Side-chain replacements in a minibinder against the Enterocin A immunity protein

The surface covered by the binder was a largely helical patch on the Enterocin A immunity protein from Streptococcus, mixing nonpolar side chains with polar and charged ones. The binder, 67 residues long, laid two helices across it. All structures and binding effects described here were computed, and none was measured.

Target sequence: MSALKWFSGGKNRKKEAVRILDLLIASHAQGYNQSQHFIKVLHQYQDELQSNGTSVPLIISRINVELASVLKEGKITVTPQESDYLKQLRAVSNIRYGY

Starting binder sequence: SNLVDRIIERTIRTLRRMIARQARYERRVAAGEAGLISEGEKRFARALLPAIQRGEQALLDTVIRLN

Modelled complex:
Amino acid sequence: MSALKWFSGGKNRKKEAVRILDLLIASHAQGYNQSQHFIKVLHQYQDELQSNGTSVPLIISRINVELASVLKEGKITVTPQESDYLKQLRAVSNIRYGY
Amino acid sequence: SNLVDRIIERTIRTLRRMIARQARYERRVAAGEAGLISEGEKRFARALLPAIQRGEQALLDTVIRLN
């Protein structure tokens, strides 16, 4: 991680999370067994993330827990690439700035 | 599968509560109220954050693998 990400904090993390969600949505929408419910929920959380201000790492953690709930309830299968996007999203919530 | 589903649901509920508690703590600190928070509560909040992150990683990995 660059020193710029350290100092740019929540605003840059919000942008990174939105970008990862865009990639996840696009990847899932191209899939053969796509779930329209999953796509709808991803858009909803992306909108929520863009409308919220502070405490971005905790908002992302909440989104990650809610995505797990959606995937479980819908029995939604993700590709290895989509799993990697979800890992990247979790990495954005990693609170190293707490120092 | 019913047992596994119940464990996952319990884990989700627990993480939701932990996140809510951590958010309340962070709001008090942001409001300048840190002096009103006990050292025990501060220690708990410092431990809670990495527990949330480990829990969300394990939860998502588990759901993805089982689906």
């Amino acid at each position: 991680m660059s020193a710029l990400k350290w100092f740019s904090g929540g605003k840059n993390r919000k942008k990174e999370a939105v970008r990862i969600l865009d990639l996840l949505i696009a990847s899932h929408a191209q899939g053969y067994n796509q779930s329209q419910h999953f796509i709808k929920v991803l858009h909803q959380y992306q909108d929520e993330l863009q409308s919220n201000g502070t405490s971005v790492p905790l908002i992302i953690s909440r989104i990650n827990v809610e995505l797990a709930s959606v995937l479980k309830e819908g029995k939604i299968t993700v590709t290895p690439q989509e799993s990697d996007y979800l890992k990247q999203l979790r990495a954005v919530s990693n609170i190293r700035y707490g120092y | 599968s019913n047992l596994v589903d119940r464990i996952i649901e319990r884990t989700i509920r627990t993480l939701r509560r932990m996140i809510a508690r951590q958010a309340r703590y962070e709001r008090r600190v942001a409001a300048g109220e840190a002096g009103l928070i006990s050292e025990g509560e501060k220690r708990f909040a410092r431990a809670l954050l990495p527990a949330i992150q480990r829990g969300e990683q394990a939860l998502l990995d588990t759901v993805i693998r089982l689906n």

In the starting model, the binder's first helix ran along the target from Lys72, past Glu66 and Val65, to Leu58 and Ser55. The second helix returned by way of target Asn64, Ala68 and Arg90 towards Leu71 and Val78. Each variant carried one replacement in the binder and was compared with the best design so far, initially the starting sequence.

(1) Q57W produced a large predicted loss. Gln57, on the binder's second helix, had rested against target Arg90, but with tryptophan the complex could not be modelled reliably. The bulky indole ring may have been hard to accommodate there, although no dependable contacts were available to show this.

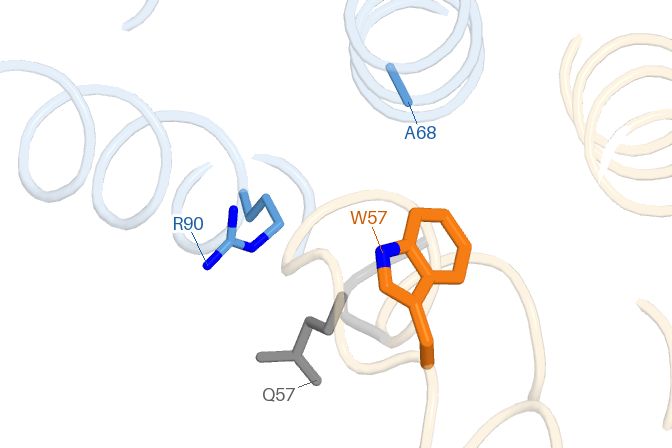
Q57W laid onto the earlier design's pose near target Ala68 and Arg90, with the old side chain gray, the new one orange and target residues blue. Throughout, dashed lines are the polar contacts of just the one model drawn; a bond that most other predictions lack is treated as absent in the text.

(2) D61H left predicted binding about the same. Asp61, on the second helix, had formed a salt bridge with target Arg90, whereas histidine made no persistent contact with the target. The ion pair apparently contributed little, as is common where water competes for the charges.

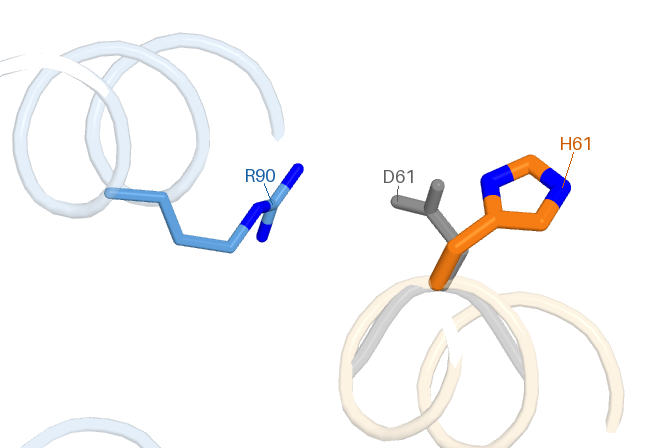
D61H beside target Arg90.

(3) Q22S gave neither a predicted gain nor a loss. Gln22, on the first helix, lay against target Leu58, and the shorter serine still reached it. The length and amide group of glutamine thus seemed dispensable.

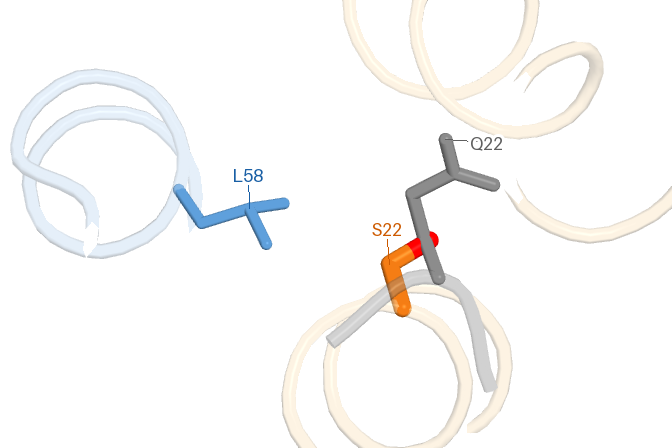
Q22S beside target Leu58.

(4) With I64V, the prediction was essentially unchanged. Ile64, near the end of the second helix, touched target Val78 and Leu86. Valine, one carbon smaller, kept only Val78, suggesting that the reach to Leu86 mattered little from this position.

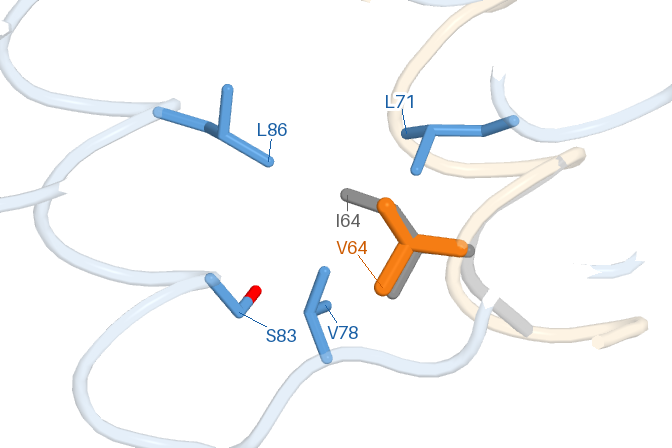
I64V with target Leu71, Val78, Ser83 and Leu86.

(5) E56S brought a predicted gain and became the best design so far. Glu56, on the second helix, had hydrogen-bonded to target Ser61, Asn64 and Ser93. Serine kept the bond to Asn64 and stayed against Ser61. Elsewhere, binder Leu49 met target Pro57 and binder Ile52 met Leu58, while binder Leu60 left Arg90 and binder Glu9 no longer lay near the like charge of target Glu73. A small, neutral residue probably let the helix settle more favorably and avoided the cost of confining a carboxylate among uncharged partners.

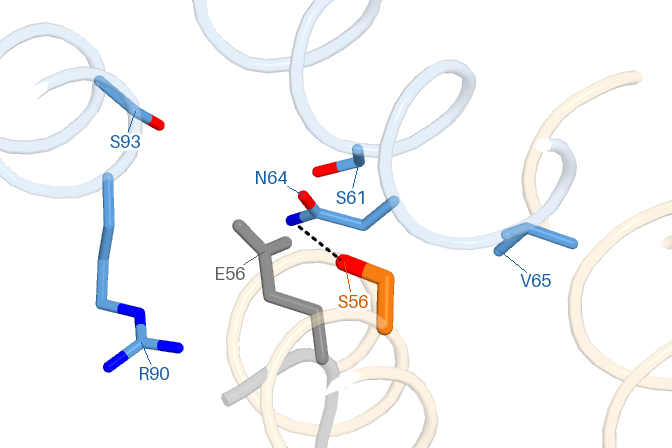
E56S with target Ser61, Asn64, Val65, Arg90 and Ser93.

(6) A23L, added to the Ser56 design, yielded a predicted gain and was carried forward in the new best design so far. Ala23, on the first helix, only grazed target Thr54 and Leu58. Leucine lay firmly against both and also reached Arg62. It probably filled space that alanine had left open, covering nonpolar surface around Leu58.

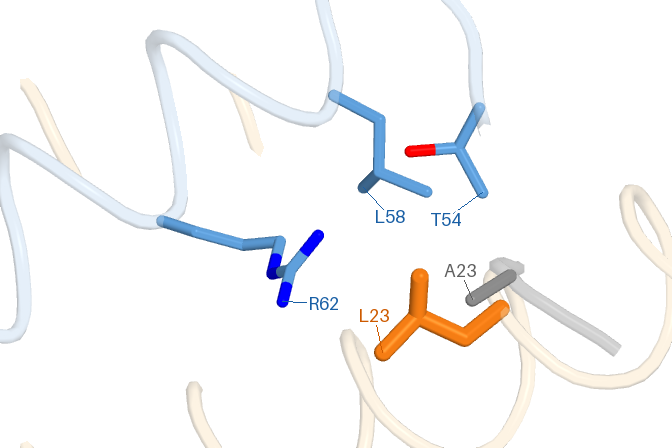
A23L with target Thr54, Leu58 and Arg62.

(7) I19Q made no appreciable difference to predicted binding. Ile19, on the first helix, contacted target Leu58, Arg62 and Val65. Glutamine gave up Val65 but hydrogen-bonded to the side chain and backbone of Ser61. Binder Leu23 also lost touch with Arg62, and binder Ile52 with Leu58. The new polar bonds may have roughly offset the lost packing.

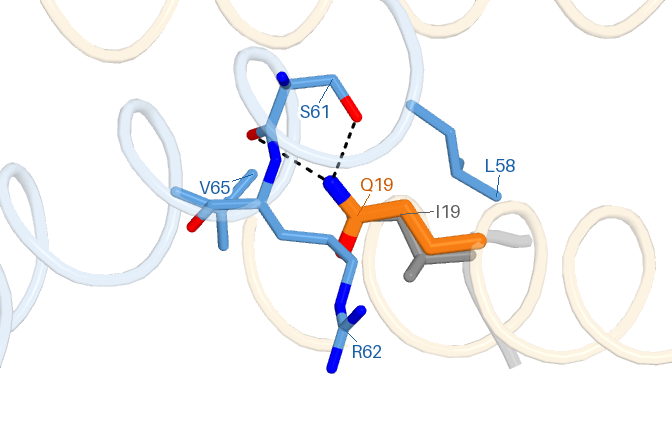
I19Q with target Leu58, Ser61, Arg62 and Val65.

(8) L15V was likewise neutral in the prediction. Both leucine and valine at this first-helix position sat against target Val65, so the smaller hydrophobic side chain appeared sufficient.

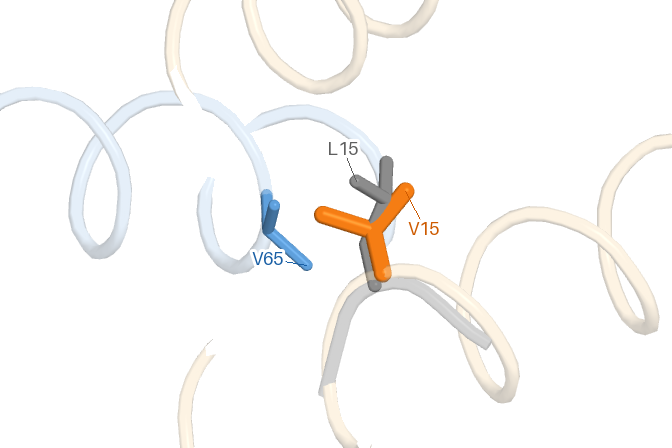
L15V beside target Val65.

(9) For Q57D, predicted binding held level. Aspartate preserved the contact that Gln57 had made with target Arg90, adding a salt bridge to it and a hydrogen bond to Asn64. Binder Ser56, however, switched its hydrogen bond from Asn64 to Ser61. The bond to Asn64 had in effect changed hands, and pairing with Arg90 again seemed to be worth little.

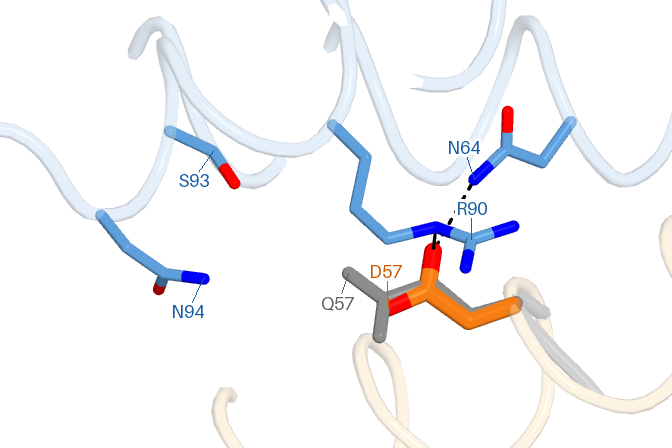
Q57D with target Asn64, Arg90, Ser93 and Asn94.

(10) E26L caused a large predicted loss. Glu26, on the first helix, lay against target Thr54 and Leu58 and hydrogen-bonded to both the side chain and backbone of Ser55. Leucine could form neither bond and instead contacted target Phe7 as the binder shifted position. The salt bridge from binder Arg16 to target Glu66 disappeared, along with the contacts of binder Leu23 with Thr54 and binder Leu49 with Pro57. Glu26 therefore appeared to hold this end of the binder in register.

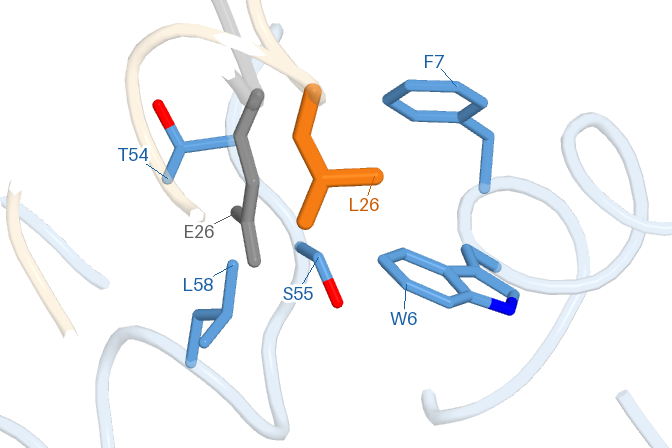
E26L with target Trp6, Phe7, Thr54, Ser55 and Leu58.

(11) V63G led to a predicted loss. Val63, late in the second helix, nestled against target Ala68, Leu71 and Lys72, whereas glycine scarcely reached Leu71. Binder Asp5 also parted from Lys72, and binder Asn67, though now resting against Leu71, lost its hydrogen bond to that residue's backbone and its contact with Lys75. Removing the side chain probably left a gap, and glycine may also have loosened the helix.

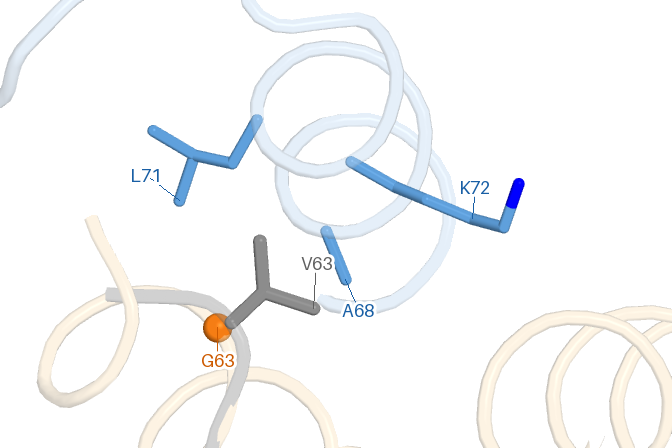
V63G with target Ala68, Leu71 and Lys72.

(12) E26I resulted in a large predicted loss. No trustworthy binding arrangement emerged, so the new contacts could not be assessed. Like leucine, isoleucine had no polar group to take over the bonds from Glu26 to target Ser55, which was a plausible cause.

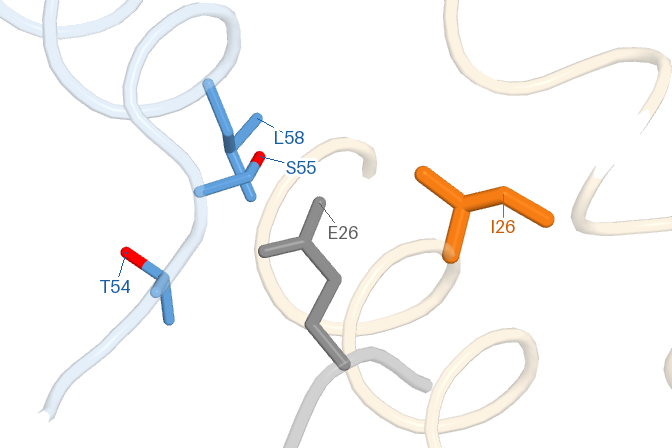
E26I laid onto the earlier design's pose near target Thr54, Ser55 and Leu58.

(13) After Q57E, the prediction scarcely moved. Glutamate leaned on target Arg90 as glutamine had, without forming a salt bridge. Taken with the aspartate and tryptophan variants, this suggested that the position accepted modest polar side chains, charged or not, but not a large ring.

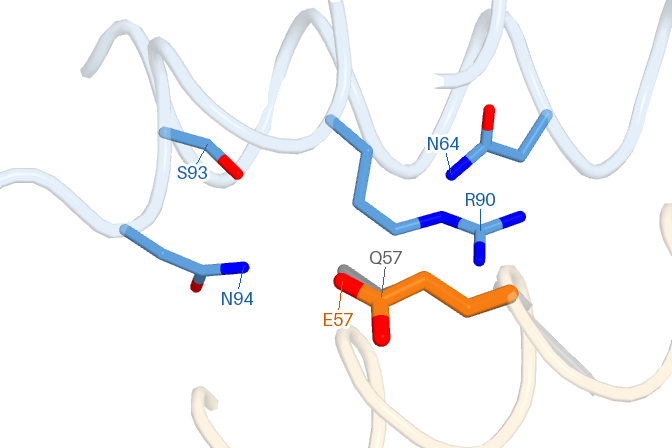
Q57E with target Asn64, Arg90, Ser93 and Asn94.

(14) L23R incurred a large predicted loss. Arginine retained leucine's contacts with target Leu58 and Arg62 and formed a salt bridge with Glu48, but it gave up Thr54 and placed its positive charge close to that of Arg62. Repulsion and poorer nonpolar coverage probably outweighed the new ion pair, at a site where leucine had already improved on alanine.

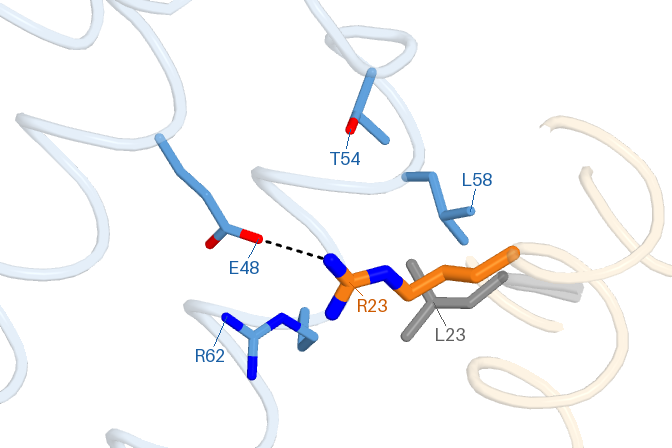
L23R with target Glu48, Thr54, Leu58 and Arg62.

(15) E26M also gave a large predicted loss. Methionine abandoned the contacts of Glu26 with target Thr54, Ser55 and Leu58 and lay against Trp6 and Phe7, with binder Leu49 also reaching Trp6. Binder Ser56 lost its bond to Asn64, and binder Leu23 and Ile52 lost some packing. As with leucine, contact with the target's aromatic residues did not appear to compensate for the bonds to Ser55.

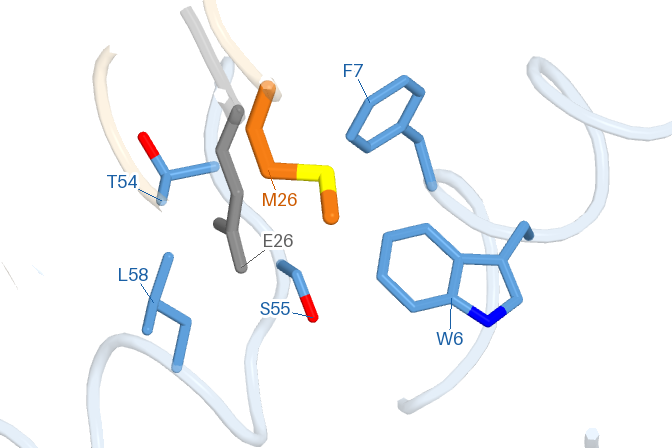
E26M with target Trp6, Phe7, Thr54, Ser55 and Leu58.

(16) With L60N, the predicted loss was large. Leu60, on the second helix, fitted among target Asn64, Leu67, Ala68 and Leu86. Asparagine touched only Asn64, hydrogen-bonding to its backbone, while binder Val63 lost contact with Lys72 and binder Ile64 with Val78. A polar amide was probably a poor filling for this mostly hydrophobic hollow, despite being similar to leucine in shape.

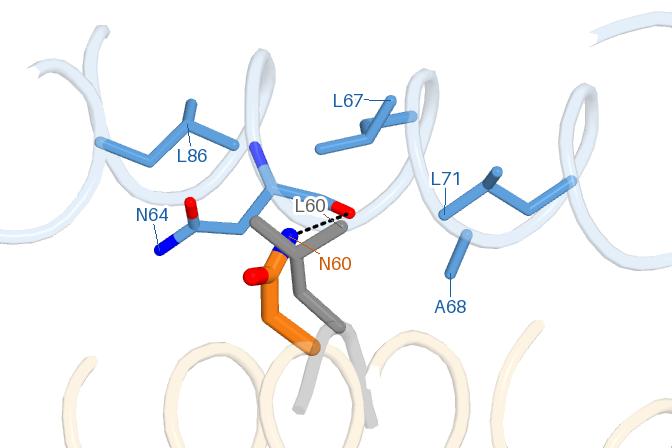
L60N with target Asn64, Leu67, Ala68, Leu71 and Leu86.

(17) E26S produced a predicted loss. Serine only brushed target Ser55 and made neither of glutamate's hydrogen bonds, and binder Leu23 and Leu49 drew away from Thr54 and Pro57, respectively. Although polar, it was presumably too short. The loss was milder than with leucine, isoleucine or methionine, suggesting that those hydrophobic residues carried a penalty beyond the missing bonds.

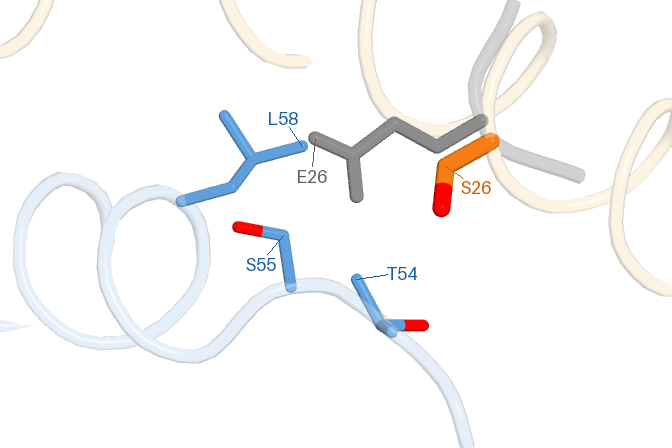
E26S with target Thr54, Ser55 and Leu58.

The best design overall was that of variant 6, combining E56S and A23L. It showed a large predicted gain over the starting binder, and its interface was modelled with confidence.

Final binder sequence: SNLVDRIIERTIRTLRRMIARQLRYERRVAAGEAGLISEGEKRFARALLPAIQRGSQALLDTVIRLN

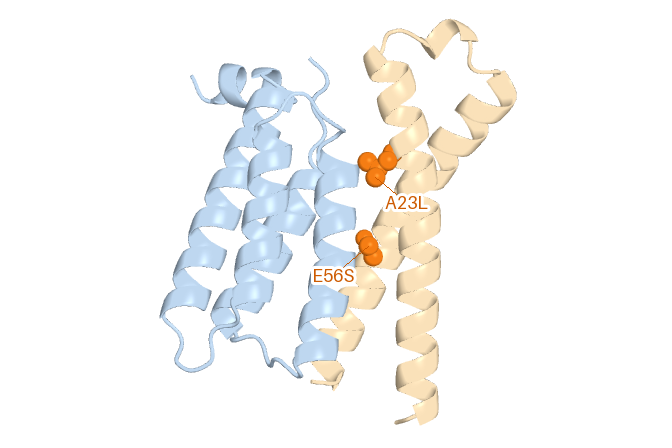
The whole final complex, with the target pale blue, the binder pale orange and the side chains that differ from the start as orange spheres.

For this target, the predictions favored a binder held by a polar anchor and well-fitted hydrophobic side chains. Glutamate at binder position 26 supplied the anchor, with the reach to bond to target Ser55. Leucine at 23 covered target Thr54 and Leu58, leucine at 60 filled the hollow by Leu67, Ala68 and Leu86, and valine at 63 sat against Leu71 and Lys72. At 56, facing target Ser61 and Asn64, a small neutral serine was preferred to glutamate. Binder positions 15, 19, 22, 61 and 64 tolerated the replacements tried, and salt bridges to target Arg90 made little predicted difference. The choices to avoid were a hydrophobic or short residue at 26, a positive charge at 23 beside target Arg62, a bulky ring at 57, a polar amide at 60 and glycine at 63.